# Binder design against the DUF424 family protein from Thermogladius

Target sequence: MRVYVKTYNTESGLLVAACDEDVLGLRLVDESRGINFYVDPSFFKGEVLDVDKAVKVLRKASMANIVGNSIVGRAISEGLVREDTVLVVNGVKVAMFVTL

Starting minibinder: DEEEEKAEKKVAELMKTLFAASKGESASIIEAWIERYSVLAEKAEDPERKRKYRIILKGLEEARDNMKKLMKEAAQ

This is the structural model for those sequences.
Amino acid sequence: MRVYVKTYNTESGLLVAACDEDVLGLRLVDESRGINFYVDPSFFKGEVLDVDKAVKVLRKASMANIVGNSIVGRAISEGLVREDTVLVVNGVKVAMFVTL
Amino acid sequence: DEEEEKAEKKVAELMKTLFAASKGESASIIEAWIERYSVLAEKAEDPERKRKYRIILKGLEEARDNMKKLMKEAAQ
Repeated sequence: MRVYVKTYNTESGLLVAACDEDVLGLRLVDESRGINFYVDPSFFKGEVLDVDKAVKVLRKASMANIVGNSIVGRAISEGLVREDTVLVVNGVKVAMFVTL
Repeated sequence: DEEEEKAEKKVAELMKTLFAASKGESASIIEAWIERYSVLAEKAEDPERKRKYRIILKGLEEARDNMKKLMKEAAQ
């Protein structure tokens, strides 16, 4: 299982964008909630990592935006994301977490 | 309260970076997260979780308000 991981250094810490390889470039739409979310390669397409390595990067994040059923599911099991904060858009899990 | 204000600013700044990188494509998902965290903050019974959700919610609202202001100024 491969995950795209891209990091951004900010004054507030490390921002990590990660997504499963099979969701990159998808436009996730849920008209009933007014959601139109593009999994933009310019934001998400970074280094290709296996899930274990991706988790190591995510543990360093001050904030992460993660997309895809595999990486989001793993982030839940690792305690990085609570399931009740996860959005499901057209069958795809979209999550955000902040380390406070 | 200093820690809380610092955390709110951290969330808002990081969301601003997300918005800039997405060129406005994240606007609808930010609104959805605001809605989700509003419900979670209201329903949470654990005081620490409730506080965390309120901090995140405030940072998201600040980011959204900043985003709307920038879009309004660009349209003029």

All structures and binding effects described here are computed, not measured.

## 1. Positions 14, 18 and 21

The binder with L to I at position 14, L to V at position 18 and A to L at position 21 is predicted to roughly match the baseline, the starting design. Along the binder's first helix, I14 loses target S62, V18 trades target N65 for L15, and L21 adds target Y8 to its contact with F43. These hydrophobic swaps seem only to redistribute the packing, and none is kept.

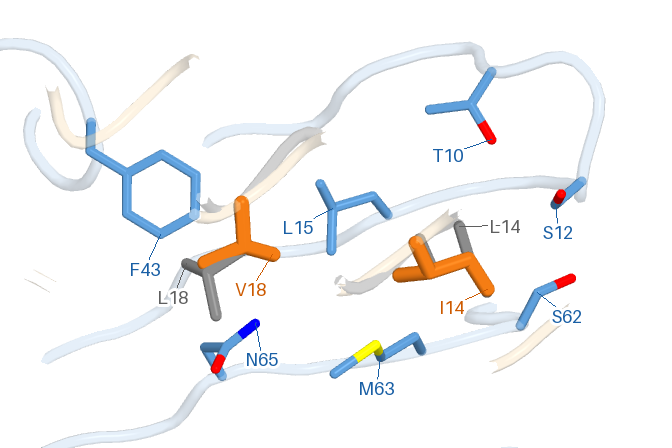
Binder L to I at position 14 and L to V at position 18 near target S12, L15, F43, M63 and N65, with old side chains gray, new ones orange and target residues blue. Here and below, any dashes link polar atoms that lie close in one sampled model; the text goes by what most predictions agree on, which may be fewer bonds.

## 2. Position 28

Following S to D at position 28, this binder is predicted to bind about as strongly as before. In the second helix, D28 lies against target I35 and hydrogen-bonds to the backbone of target N36, just as serine does. The baseline stays.

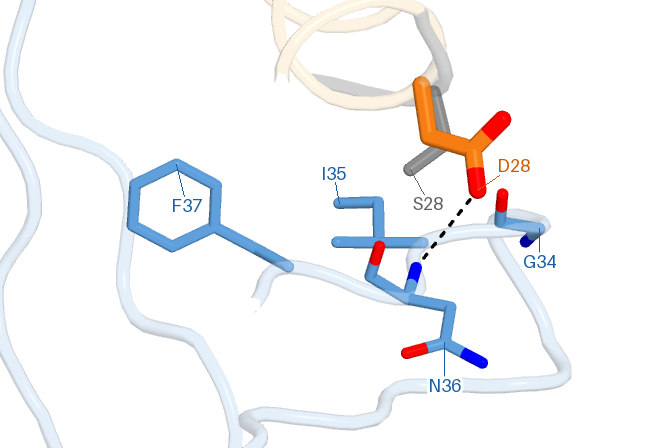
Binder S to D at position 28, beside target I35 and N36.

## 3. Positions 21, 25 and 52

Given A to W at position 21, E to S at position 25 and K to M at position 52, the variant is expected to about equal the baseline. W21 extends from target F43 to Y8 and T10, while S25, in a loop, gives up the salt bridge to target R27. M52, in the third helix, still touches target L100. Gains and losses may cancel, and the baseline is unchanged.

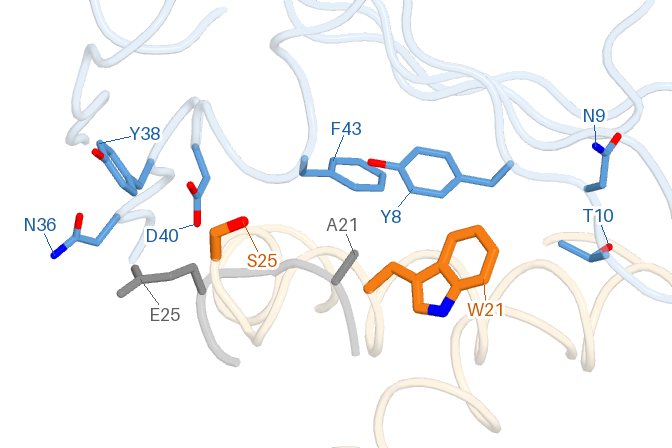
Binder A to W at position 21 and E to S at position 25, with target Y8, T10, Y38 and F43.

## 4. Positions 14, 21 and 28

Should L to I at position 14, A to S at position 21 and S to N at position 28 be made, predicted recognition of the target remains much the same. I14 exchanges target S12 and S62 for L15, and S21 stays against target F43. N28 hydrogen-bonds to the backbone of target G34 as well as N36. The added bonding brings no net benefit in this combination, which is set aside.

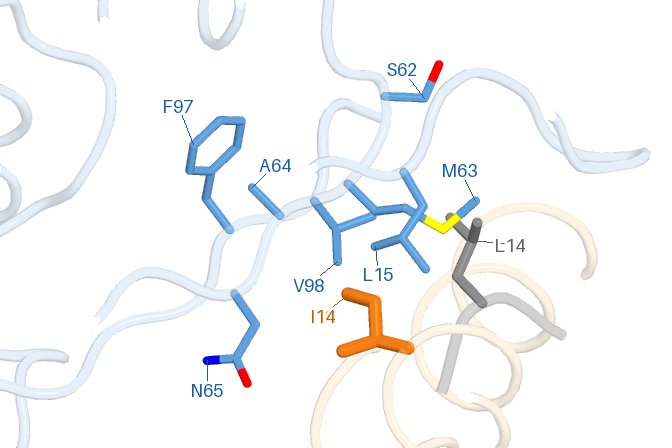
Binder L to I at position 14, near target L15, S62 and M63.

## 5. Position 14

The binder with Y to replace L at position 14 is modelled to perform on a par with the baseline. Y14 keeps leucine's contacts, adds target L15 and hydrogen-bonds to the backbone of target S12 and G13. There is evidently room for a ring, but these contacts do not explain the lack of gain. L14 stays.

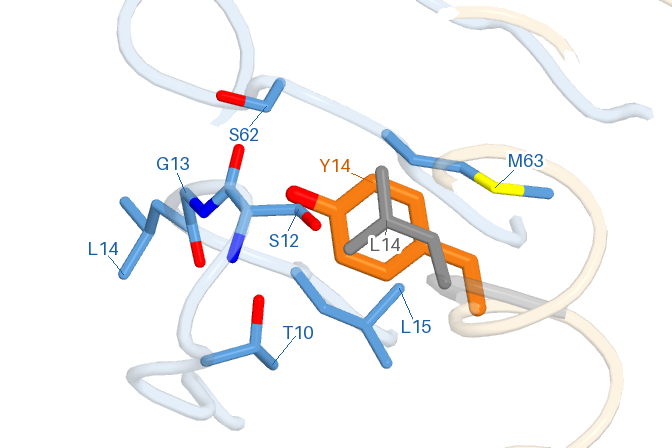
Binder L to Y at position 14, with target S12, G13, L15 and M63.

## 6. Position 13

Following E to M at position 13, computed binding is about as strong as before. Both side chains only graze target S12 from the first helix, which may be why removing the charge matters little here. The baseline is retained.

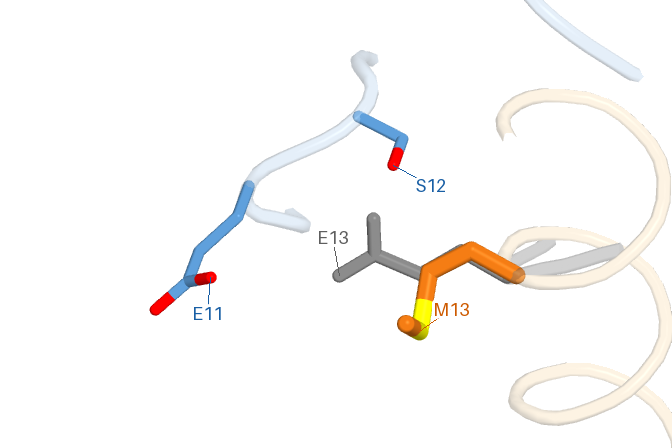
Binder E to M at position 13, next to target E11 and S12.

## 7. Position 28

Given S to N at position 28 alone, the variant is expected to be level with the baseline. N28 rests on target N36 instead of I35 and preserves the hydrogen bond to the N36 backbone. Small polar residues look interchangeable here, and S28 stays.

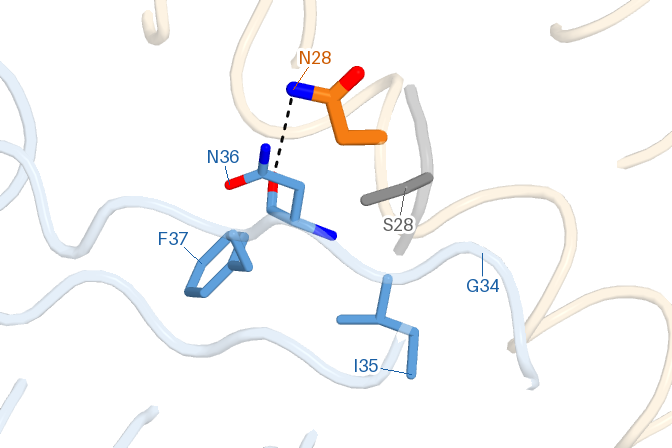
Binder S to N at position 28, beside target I35 and N36.

## 8. Positions 28, 40 and 52

Should S to W at position 28, L to K at position 40 and K to G at position 52 be made, recognition is predicted to deteriorate sharply. Bulky W28 touches target I35 and N36 but lacks the backbone hydrogen bond that S, D and N all make. K40, in the second helix, forms a salt bridge with target D84 but loses leucine's packing against T85. G52 leaves target L100, and glycine also tends to destabilize helices. Any of these could be responsible, and all are discarded.

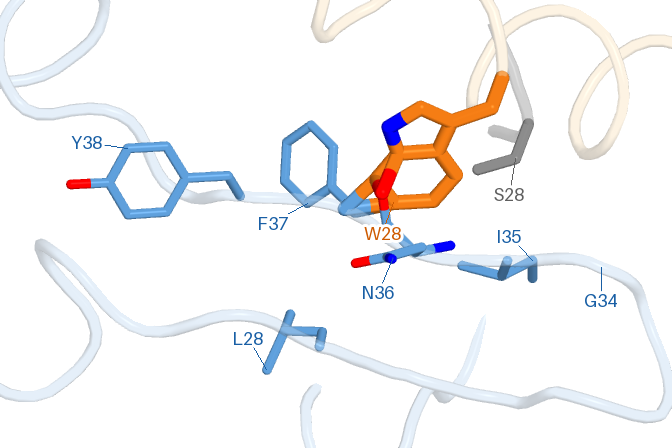
Binder S to W at position 28, with target I35, N36 and F37.

## 9. Positions 7, 10 and 25

The binder with A to G at position 7, K to Y at position 10 and E to A at position 25 is predicted to keep pace with the baseline. In the first helix, G7 loses a faint contact with target L100. Y10 reaches that residue and hydrogen-bonds to target S62 in place of the T99 backbone. A25 cannot pair with target R27, again suggesting that this salt bridge is dispensable. Nothing is carried forward.

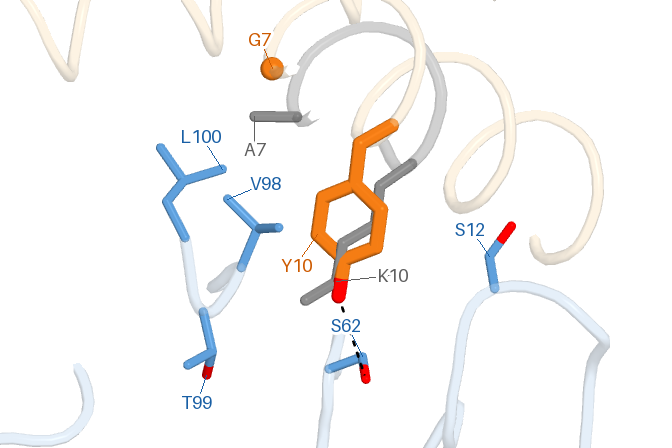
Binder K to Y at position 10 and A to G at position 7, near target S12, S62, T99 and L100.

## 10. Position 14

Following L to S at position 14, this binder is expected to hold the target about as well as before. S14 keeps target M63, drops S12 and S62, and hydrogen-bonds to target N65. Neighboring binder residues shift their contacts too, so this stretch of helix seems able to accommodate quite different side chains. L14 remains.

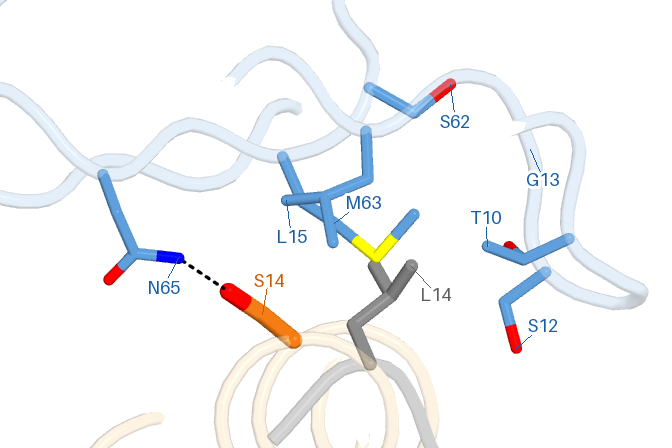
Binder L to S at position 14, with target S12, M63 and N65.

## 11. Position 33

Given W to Y at position 33, the variant is expected to surpass the baseline in binding the target. From the second helix, both rings lie against the hydrophobic strand residues L87, A95 and M96 of the target. Tyrosine also hydrogen-bonds to the backbone of A95 and M96. Its smaller ring may fit this patch better, possibly with help from those bonds. This variant becomes the baseline.

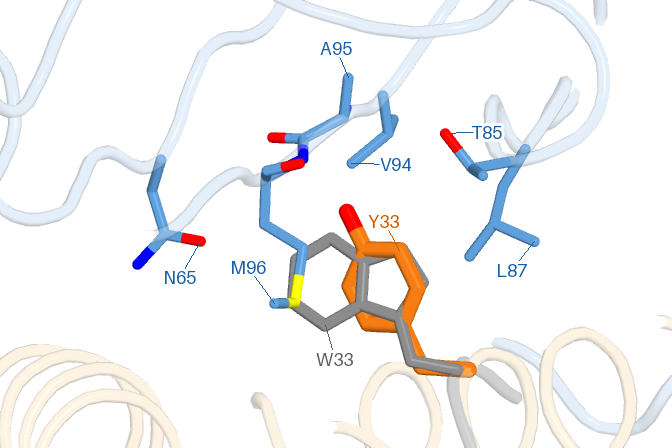
Binder W to Y at position 33, against target L87, A95 and M96.

## 12. Positions 7, 33 and 53

Should A to K at position 7, Y to F at position 33 and Y to L at position 53 be made, predicted recognition continues largely unaltered. K7 leaves target L100, and L53, in the third helix, leaves target R82 and T85. F33 loses the backbone hydrogen bonds but keeps the packing and adds target V94. Ring fit may therefore matter more than the hydroxyl, although the accompanying mutations blur the comparison. The Y33 baseline stays.

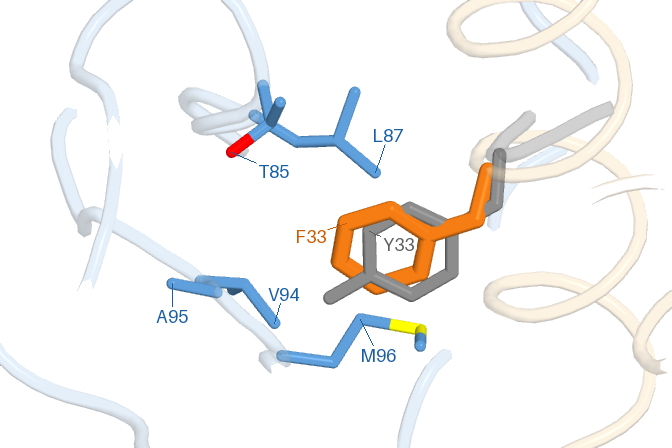
Binder Y to F at position 33, with target L87, V94, A95 and M96.

## 13. Position 36

The binder with R to N at position 36 is predicted to be comparable to the baseline. In the second helix, N36 keeps the contact with target L87 and the hydrogen bond to the target's D84 backbone, but not the one to V86. It also removes a positive charge near target R33, which may offset that loss. Binder R36 is retained.

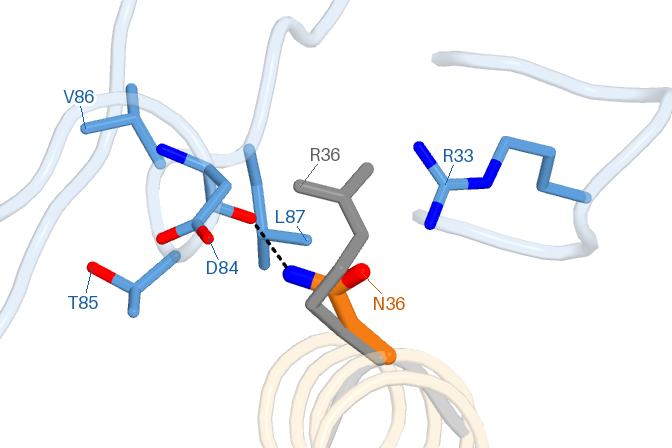
Binder R to N at position 36, near target R33, D84, V86 and L87.

## 14. Position 36

Following R to F at position 36, this binder is predicted to bind much more weakly. F36 lies against target T85, V86 and L87 but cannot hydrogen-bond to the backbone there, and binder Y37 loses target T85. Since both R and N bond to the target's D84 backbone, the likely cost is covering polar groups without giving them a partner. The mutation is dropped.

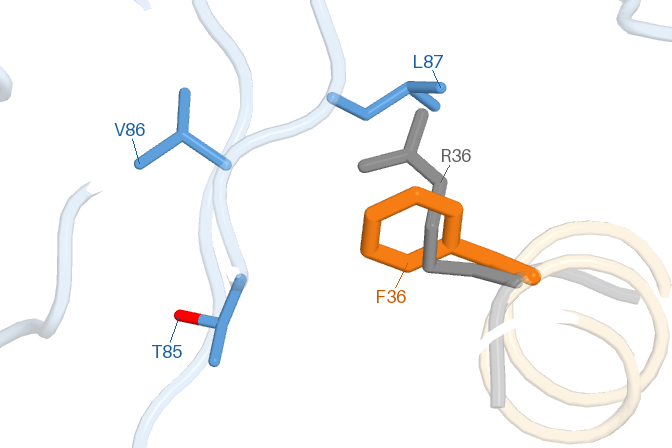
Binder R to F at position 36 with target T85, V86 and L87, the old binder laid onto the new pose.

## 15. Positions 52, 56 and 60

Given K to E at position 52, I to V at position 56 and L to F at position 60, the variant is expected to bind much as the baseline does. All sit in the third helix. E52 still touches target L100 despite the reversed charge, V56 settles against target V98, and F60 adds V98 to its contact with target M96. The extra hydrophobic contact yields no clear gain, so the baseline stands.

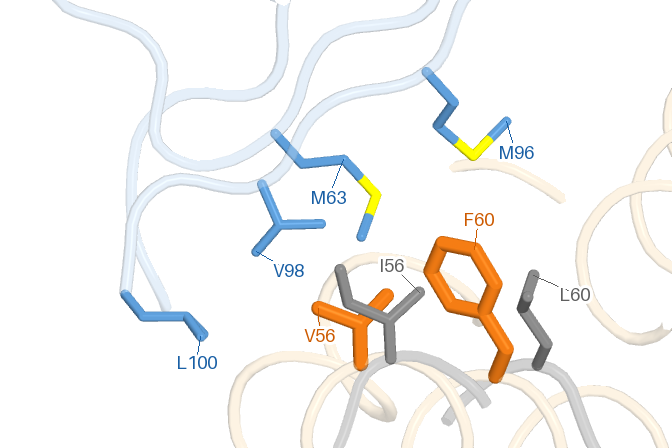
Binder L to F at position 60 and I to V at position 56, by target M96 and V98.

## 16. Positions 13, 21 and 26

Should E to M at position 13, A to K at position 21 and S to N at position 26 be made, recognition is predicted to improve. M13 keeps target M63 and spreads over the target's T10, E11 and S12 loop. K21 lies against target Y8 and F43, giving up the bond between its backbone and target S42. In the binder's loop, where serine has no lasting contact, N26 touches target F37 and hydrogen-bonds to the Y38 backbone.

M13 alone makes little difference on the earlier baseline, and L21 and W21 also reach Y8 without a net gain. N26 is thus a plausible contributor, but it is never tested alone. All three mutations enter the baseline.

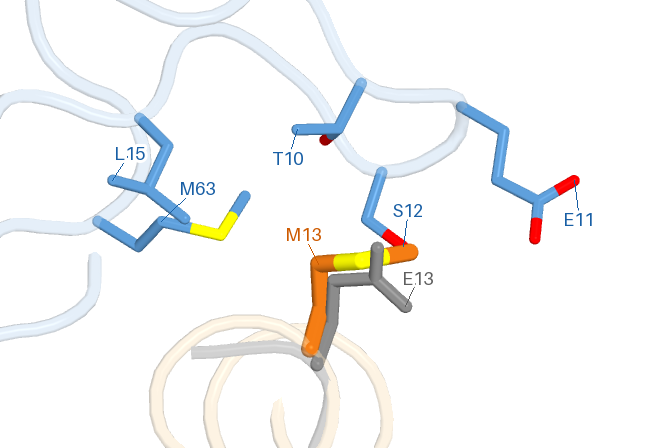
Binder E to M at position 13, along target T10, E11, S12 and M63.

## 17. Position 52

The binder with K to R at position 52 is modelled to roughly match the new baseline. R52 trades packing against target L100 for a hydrogen bond to the target's V98 backbone, apparently an even exchange. K52 stays.

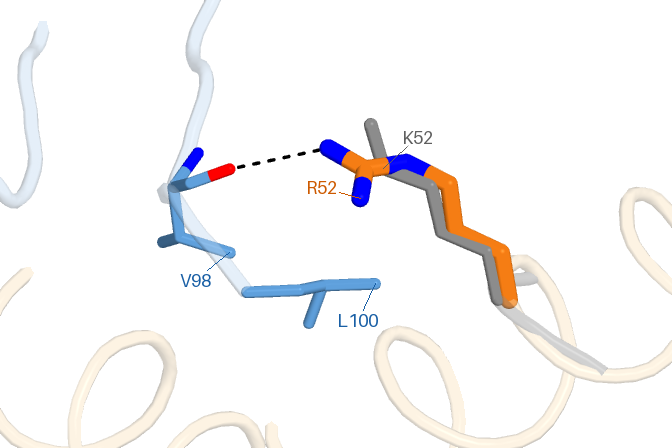
Binder K to R at position 52, near target V98 and L100.

## 18. Positions 8, 36 and 52

Following E to I at position 8, R to N at position 36 and K to R at position 52, expected binding is about as strong as before. Position 8, in the first helix, stays clear of the target. Binder N36 hydrogen-bonds to the backbone of target D84 and T85, and R52 bonds to the target's V98 backbone while touching L100. Binder Y37 and L60 lose target M96, perhaps offsetting any benefit. The baseline is kept.

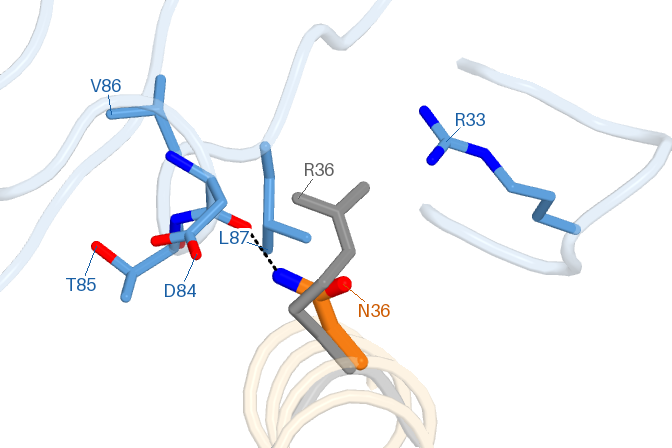
Binder R to N at position 36, with target D84, T85 and L87.

## 19. Positions 15, 18 and 36

Given M to Y at position 15, L to E at position 18 and R to N at position 36, the variant is expected to about equal the baseline. Y15, like methionine, only brushes the target from the first helix. E18 keeps target F43 and exchanges packing on F37 for a hydrogen bond to target N65. Binder N36 again bonds to the target's D84 backbone, consistent with that bond being what the site needs. These mutations are not adopted.

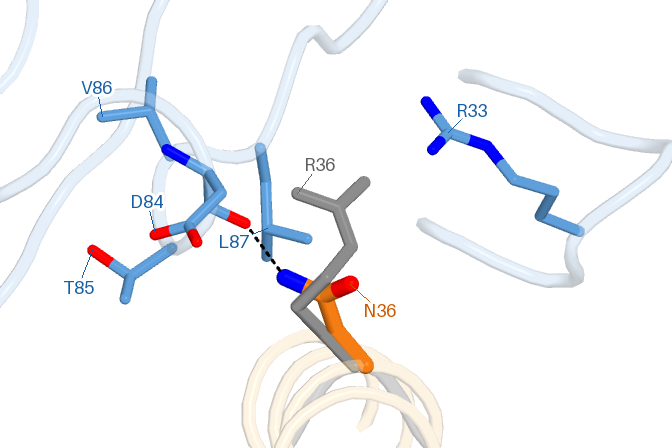
Binder R to N at position 36, beside target R33, D84 and L87.

## Final design

The best design is variant 16: DEEEEKAEKKVAMLMKTLFAKSKGENASIIEAYIERYSVLAEKAEDPERKRKYRIILKGLEEARDNMKKLMKEAAQ

It carries E to M at position 13, A to K at position 21, S to N at position 26 and W to Y at position 33. It is predicted to bind far better than the starting design, with a confidently modelled interface.

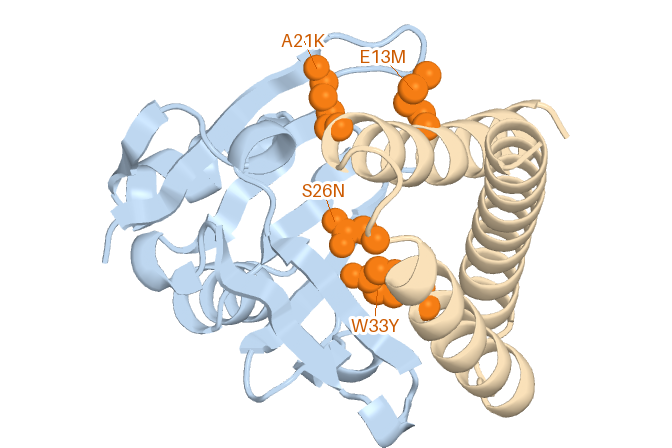
The final complex, with the target pale blue, the binder pale orange and side chains that differ from the start as orange spheres.

## What the target wants

The predictions favor hydrophobic cover for the target's L87, V94, A95 and M96, supplied by binder I29 and a ring at position 33. Tyrosine is preferred to tryptophan there, and phenylalanine appears tolerated. Binder position 36 needs a polar side chain, R or N, that can hydrogen-bond to the target's D84 backbone. Small polar residues at binder position 28 preserve the bond to the target's N36 backbone.

The first helix covers target L15, F43 and M63 and accepts varied side chains at positions 14, 18 and 21. M13, K21 and N26 are favored as a set, reaching the target's T10 to S12 loop, Y8, F37 and Y38. The salt bridge from binder E25 appears optional, and position 52 accepts several long side chains regardless of charge.

The predictions argue against phenylalanine at binder position 36 and against combining W28, K40 and G52. Added contacts alone often leave predicted binding unchanged, so they are a poor reason to give up the backbone hydrogen bonds made from positions 28 and 36.